Biochemist: The target is an RNA-binding protein from Actinomycetes: MYVQTSYLPATKEIRDLLTELLDRDIQVSPSTPLAPTPNNPCTVAVYVDDTLQVTSVIAFDLALSAHAGAAIGLVPVTGAQAAIEERVLSETLRENVYEVLNIAASLFNKDGATHVRLYDAHHIGNPLPGDVLARALTLGRREDLAVEVGGYGPGRLSVVLVA

The starting binder is a nanobody: EVQLVESGGGLVQAGGSLRLSCAASGFTVSSYRMGWYRQAPGKQRVVVASIIRAGYTWYANSVKGRFTISRDNAKNTVYLQMNSLKPEDTAVYYCARIEFKGGVNEISWGQGTQVTVSS

This is the structural model for those sequences.
Amino acid sequence: MYVQTSYLPATKEIRDLLTELLDRDIQVSPSTPLAPTPNNPCTVAVYVDDTLQVTSVIAFDLALSAHAGAAIGLVPVTGAQAAIEERVLSETLRENVYEVLNIAASLFNKDGATHVRLYDAHHIGNPLPGDVLARALTLGRREDLAVEVGGYGPGRLSVVLVA
Amino acid sequence: EVQLVESGGGLVQAGGSLRLSCAASGFTVSSYRMGWYRQAPGKQRVVVASIIRAGYTWYANSVKGRFTISRDNAKNTVYLQMNSLKPEDTAVYYCARIEFKGGVNEISWGQGTQVTVSS
């Protein structure tokens, strides 16, 4: 019987991916568990294995969504700040965050681990399905980080294994 | 000593294709984030595509699926393949080297090449 388990990325691997992808200084530190709520909206990405079973979830809070989305797209920091103040991402920032989360699937793809890919992202401003929320709140196998995006600002992320 | 020289612009009918080239000298294109910006008449210069040092690409929503940025490290050249062109794509296109330094993006520009898309 062949058994594969999902890989939980190390903090350094998450920082290194974001540094490489956003081409700027990224600082990370441990944080409390990130919980998506109406008062703390998050972009929530769902990852699946080759059998379409959900393996993991990544959440970016509003601030990180705006800062990372702006950084990858070379949008000025004032555009990210406006999105945070308005509590809504423009179509451009939303699509940019999706691209970041699509590439972030590579964090899970290590030798011996279950292969995963991005299935869907639940964008800020849309209701989060109850099953997706429950997965984002799963305790145990997770990383919760405070992130500073150089030239932009702070935000928070979680990486949560559910399988 | 940093130079970026764009070529490949011109007049094309809507639905057509063009390939822009950016020949770089004084630095190695694979060591920097490289981008294509455009400036339409009366508008601000905006980024439409970039490629980072590791090779990941990013596209503005208005060109995604139609434009492709690439680089040829052996020729020290960056390309923008533009397909399914629309009149709204009419602009001067600039090659850019983007360096994050001292908390800001420092951008080195080429001279620009005109792209005109007719109906």

Where do they meet?

Structural biologist: On target helices bearing L21, I72, N96 and I103, and loops bearing D23, R24, L74 and G151. The binder uses all three CDR loops and some framework. Numbering runs sequentially along each chain, with no antibody scheme. All structures and changes in binding here are computed, not measured.

Biochemist: The first trial is I98→Y, in the binder's CDR3. What happens?

Structural biologist: I98 rests against target L74. The swap is predicted to destabilize the complex. No reliable pose emerges, but the ring may be too bulky beside that leucine. The starting sequence remains the working design.

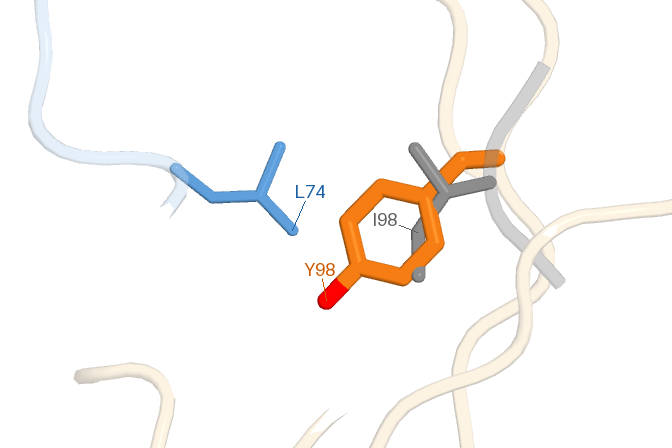
I98→Y near target L74, with the old side chain gray, the new one orange and target residues blue. Only one of the repeated predictions is pictured each time, with dashes for its possible hydrogen bonds; the discussion ignores those that don't recur across predictions.

Biochemist: What about Y56→M, in CDR2?

Structural biologist: Y56 lies against target L21 and I103. Methionine is expected to hurt badly and is dropped. Its placement is uncertain; a thin chain probably covers this hydrophobic patch less well than a ring.

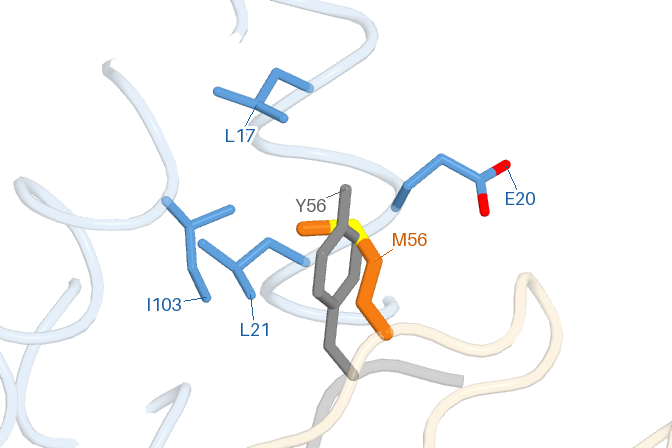
Y56→M with target L17, E20, L21 and I103.

Biochemist: And R33→H together with Y59→T?

Structural biologist: R33, in CDR1, touches target D23 and L74 and hydrogen-bonds to the backbone of A71 and I72. Y59, in CDR2, has no steady contact. The pair is predicted to destabilize the complex greatly, leaving no trustworthy pose. I suspect the lost arginine bonds, though neither swap is isolated.

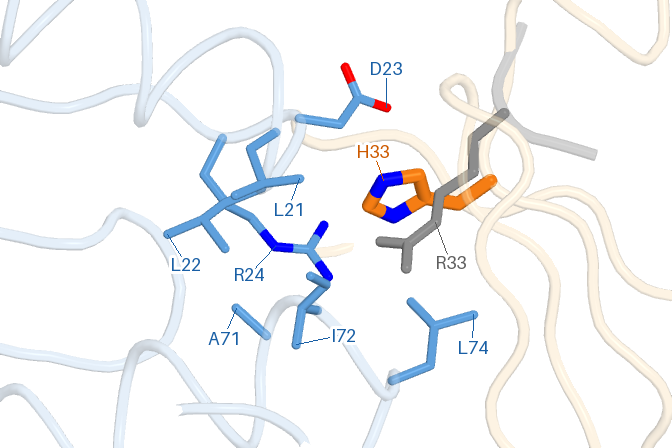
R33→H with target D23, A71, I72 and L74.

Biochemist: Suppose R33→K comes with Y56→F?

Structural biologist: That alters both the arginine bonded to the target backbone and the tyrosine on target L21 and I103. Together they are expected to hurt severely. The geometry is unresolved, and the cause could be lysine's shorter reach, the missing hydroxyl, or both.

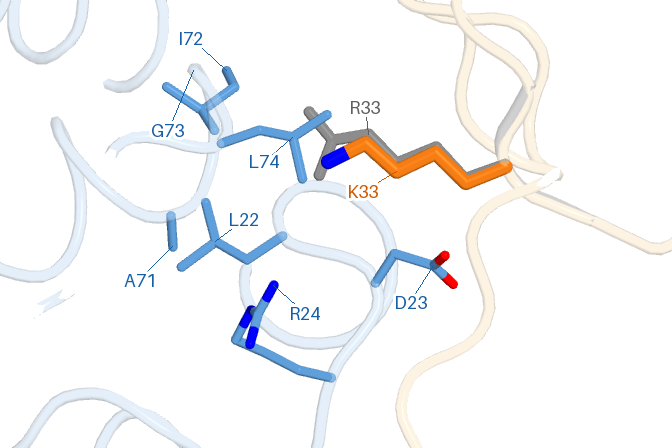
R33→K laid onto the earlier design's pose, near target D23, A71, I72 and L74.

Biochemist: How does Y56→G fare?

Structural biologist: It removes the side chain covering target L21 and I103, and strong destabilization is predicted. There is no dependable structure, but alongside methionine's result, this suggests the patch favors a broad ring.

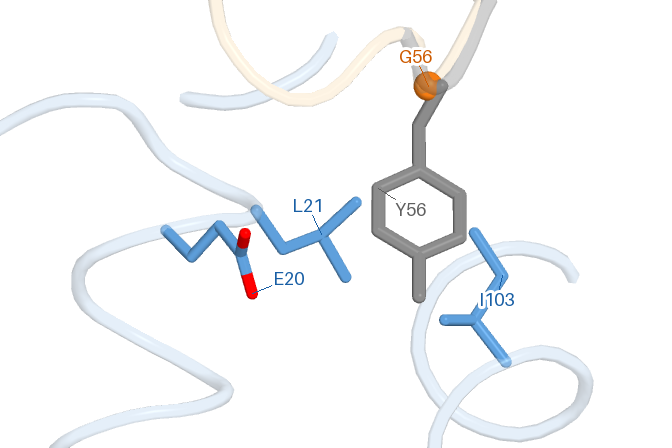
Y56→G laid onto the earlier design's pose, with target E20, L21 and I103.

Biochemist: What does W58→Q do in CDR2?

Structural biologist: W58 contacts target I72, G73 and N96, hydrogen-bonding to N96. Glutamine is predicted to stabilize the complex and joins the working design. It keeps the I72 contact and hydrogen-bonds to target E99. In the binder's framework, N61 leaves target E95 to bond with target T92, while K64 forms a salt bridge with E95. These polar links may outweigh the lost ring.

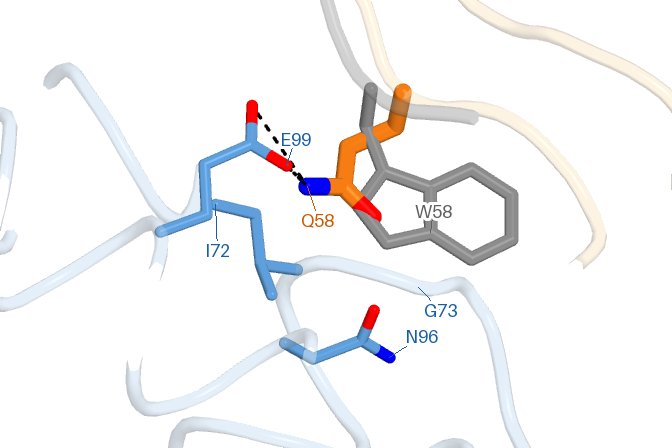
W58→Q with target I72, G73, N96 and E99.

Biochemist: And G103→L, in CDR3?

Structural biologist: G103 only grazes target G151. Leucine is expected to hurt a great deal, so glycine stays. The variant cannot be placed reliably; perhaps the loop needs glycine's flexibility or lacks room for a side chain.

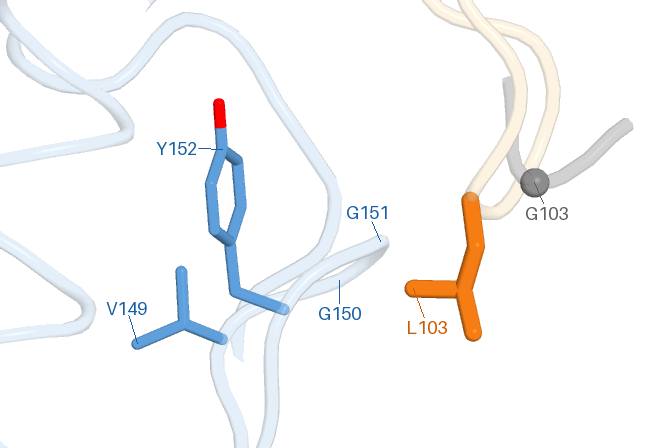
G103→L laid onto the earlier design's pose, beside target V149 through Y152.

Biochemist: What about F100→D in the same loop?

Structural biologist: F100 sits against target R24, D25, G150 and G151. Aspartate is predicted to destabilize the complex and is not kept. It forms a salt bridge with R24 but loses the other contacts, while binder Q58 gains a hydrogen bond to target N96. A charge pair apparently cannot replace the ring's coverage.

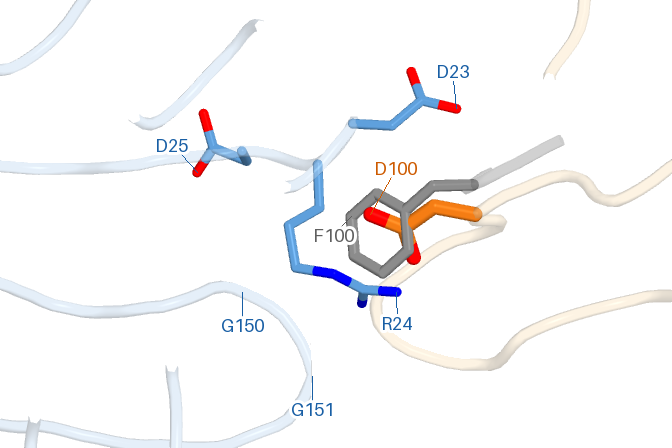
F100→D with target R24, D25, G150 and G151.

Biochemist: Back in CDR2, what comes of I52→F?

Structural biologist: I52 touches target L21. The swap is expected to hurt considerably, and isoleucine stays. Without a credible pose, I can only suggest that a rigid ring crowds this spot.

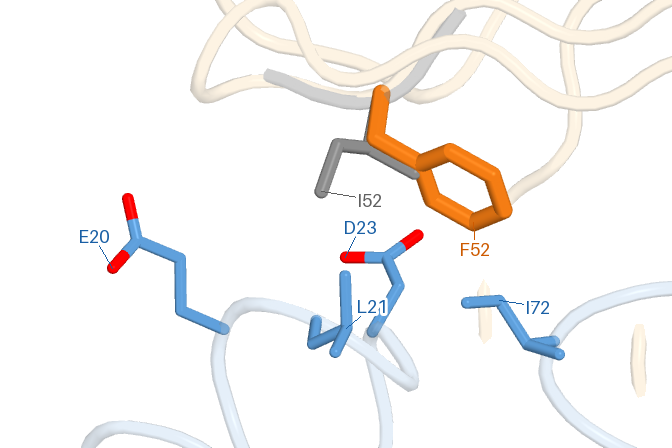
I52→F laid onto the earlier design's pose, with target E20, L21, D23 and I72.

Biochemist: And R33→K by itself?

Structural biologist: R33 still bonds to the backbone of target A71 and I72. Lysine alone is predicted to destabilize the complex sharply, with no settled pose. Positive charge seems insufficient: arginine's flat guanidinium group can span neighboring backbone oxygens. This also leaves the earlier Y56→F unjudged.

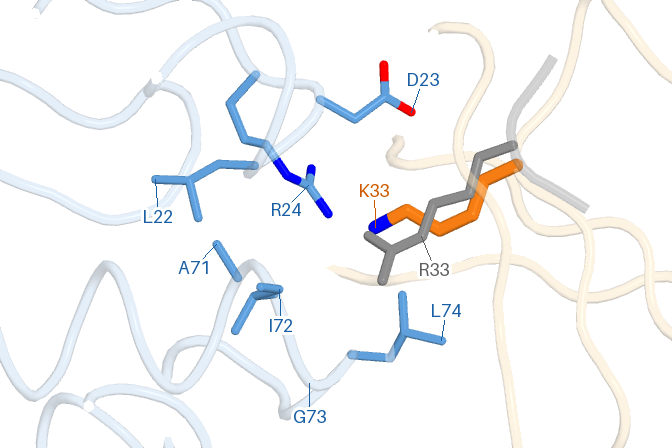
R33→K with target D23, R24, A71, I72 and L74.

Biochemist: How about R33→M?

Structural biologist: Besides making those bonds, R33 leans on target D23 and L74. Methionine is expected to hurt heavily, so arginine remains. Its contacts are unclear, but it offers length without hydrogen-bond donors, again suggesting that those bonds matter.

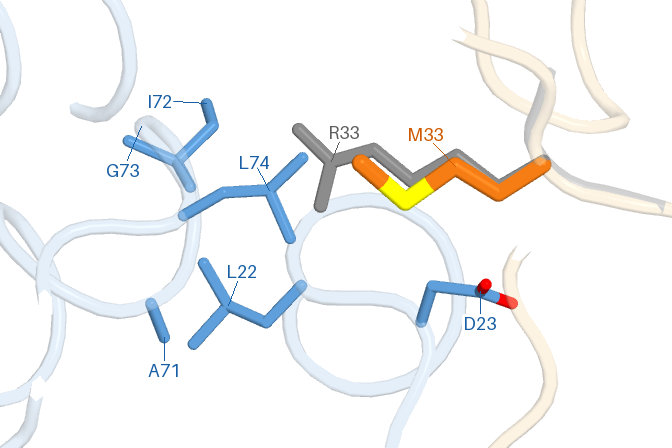
R33→M laid onto the earlier design's pose, near target D23, A71, I72 and L74.

Biochemist: What does I52→M give?

Structural biologist: I52's contact is with target L21. Methionine is predicted to stabilize the complex greatly and enters the working design. It touches target D23 instead, and neighboring binder R53, already salt-bridged to D23, adds packing and backbone-mediated hydrogen bonds there. Binder N61, K64 and F100 lose their links to target T92, E95 and G150, respectively. A flexible, unbranched, uncharged chain may let CDR2 settle closer around D23.

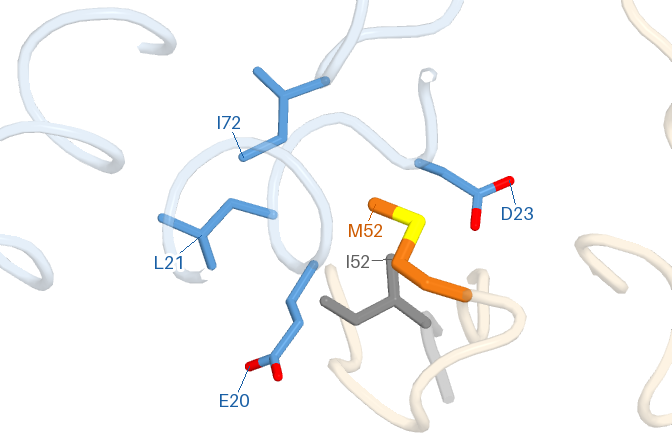
I52→M with target E20, L21, D23 and I72.

Biochemist: What if R33→Q is paired with R53→E?

Structural biologist: R33 holds the backbone of target A71 and I72, and R53 grips target D23. A large destabilization is predicted, and both arginines stay. No clear arrangement emerges. Glutamate could repel D23 and glutamine could fall short of the backbone, but their effects cannot be separated.

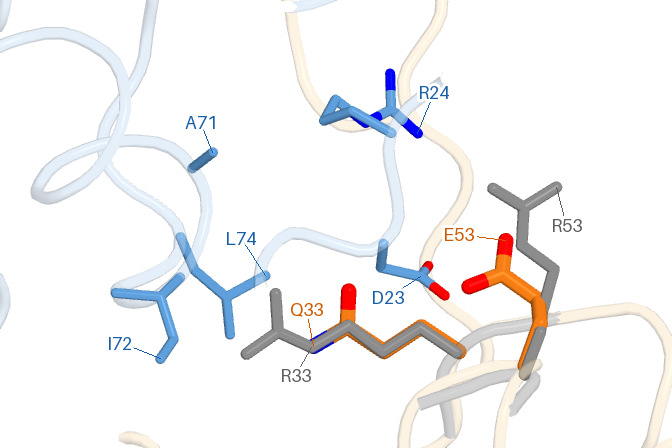
R33→Q and R53→E laid onto the earlier design's pose, with target D23, R24, A71, I72 and L74.

Biochemist: And V104→I, in CDR3?

Structural biologist: V104 just brushes target P76. Isoleucine is expected to hurt and is set aside. It makes no steady contact itself. Binder G103 loses its backbone bond to target V77, and binder F100 trades target R24 and Y152 for G150. Target R24 gains a hydrogen bond from binder N105 but lies near the like charge of binder R33. The cost may come indirectly, through a shifted loop.

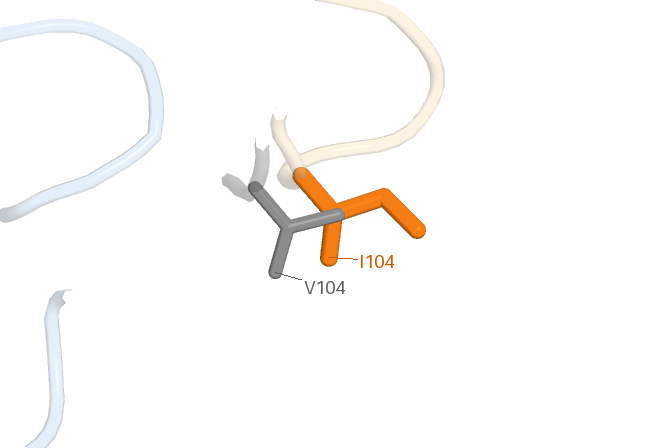
V104→I, with the old binder laid onto the new pose and no target residue close enough to draw.

Biochemist: What about Q58→W with E106→L?

Structural biologist: Q58 touches target I72 and bonds to target E99; E106, in CDR3, has no steady contact. The pair is expected to help and is carried into the working design. W58 contacts target I72, G73 and N96 and restores the hydrogen bond to N96, while L106 finds no steady partner. Binder M52 adds target L21, and binder Y56 adds target L17 but loses a bond to E99. Binder R33 sits near target R24's like charge. Broader hydrophobic contact might explain it, but glutamine was favored over tryptophan earlier, and neither swap can take the credit alone.

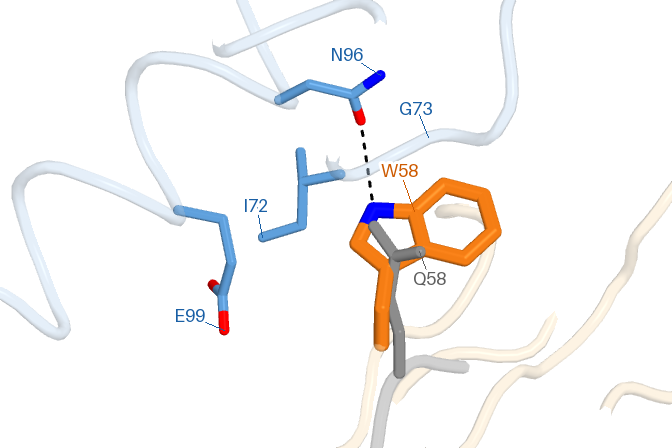
Q58→W with target I72, G73, N96 and E99.

Biochemist: And M52→R combined with I98→W?

Structural biologist: M52 rests on target L21 and D23, and I98 on target L74. The pair is predicted to destabilize the complex severely, and neither swap is kept. No convincing pose emerges. A charge may sit poorly beside L21, and tryptophan may crowd L74, as tyrosine perhaps does, but the blame cannot be divided.

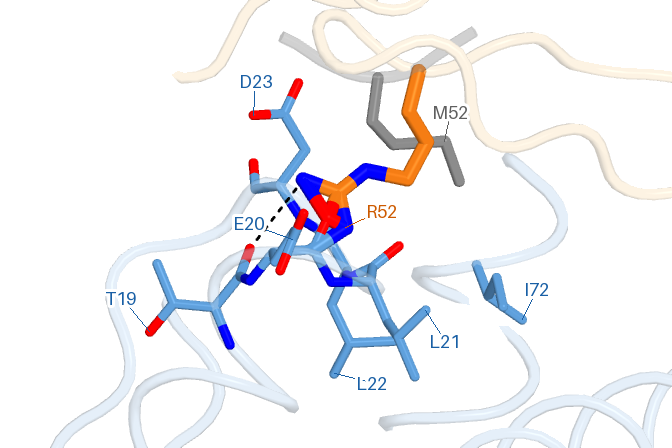
M52→R with target E20, L21, D23 and I72.

Biochemist: How does F100→Y fare?

Structural biologist: F100 now contacts target R24, G151 and Y152. Predicted stability is essentially unchanged, so phenylalanine stays. Tyrosine touches target R24, G150 and G151, bonding to G151's backbone. Binder N105 switches its hydrogen bond from target L74 to R24, while binder R53 and G103 lose backbone bonds to target D23 and V77. Gains and losses seem to cancel.

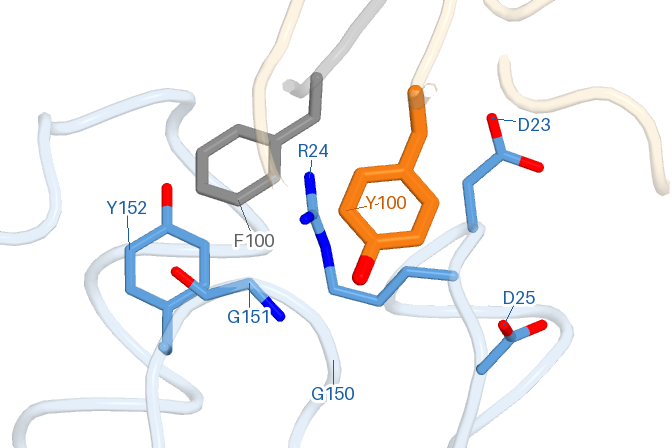
F100→Y with target R24, G150, G151 and Y152.

Biochemist: Which design comes out best overall?

Structural biologist: The one carrying I52→M and E106→L, with position 58 back at tryptophan. Its complex is modelled confidently and is predicted to be far more stable than the starting one. Its sequence is: EVQLVESGGGLVQAGGSLRLSCAASGFTVSSYRMGWYRQAPGKQRVVVASIMRAGYTWYANSVKGRFTISRDNAKNTVYLQMNSLKPEDTAVYYCARIEFKGGVNLISWGQGTQVTVSS

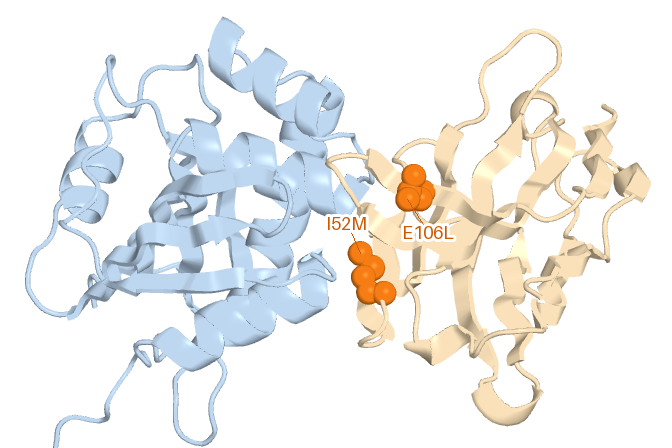
The whole final complex, target pale blue and binder pale orange, with the changed side chains M52 and L106 as orange spheres.

Biochemist: So what does this target want from a binder?

Structural biologist: The predictions favor two binder arginines: R33 reaching the backbone of target A71 and I72, and R53 pairing with target D23, although R53 is never swapped alone. In CDR2 they favor a flexible methionine at 52, beside target L21 and D23, and a tyrosine at 56, over target L21 and I103. Position 58 accepts tryptophan or glutamine, apparently depending on context; each touches target I72 and supplies a hydrogen bond nearby.

In CDR3, they favor isoleucine at 98 against target L74, phenylalanine or tyrosine at 100 against target R24 and G151, and glycine at 103. Binder L106 belongs to the best design, but its own contribution is unknown. The predictions argue against replacing binder R33, even with lysine, removing the ring at 56 or 100, putting a ring at 52 or 98, and adding bulk at 103 or 104.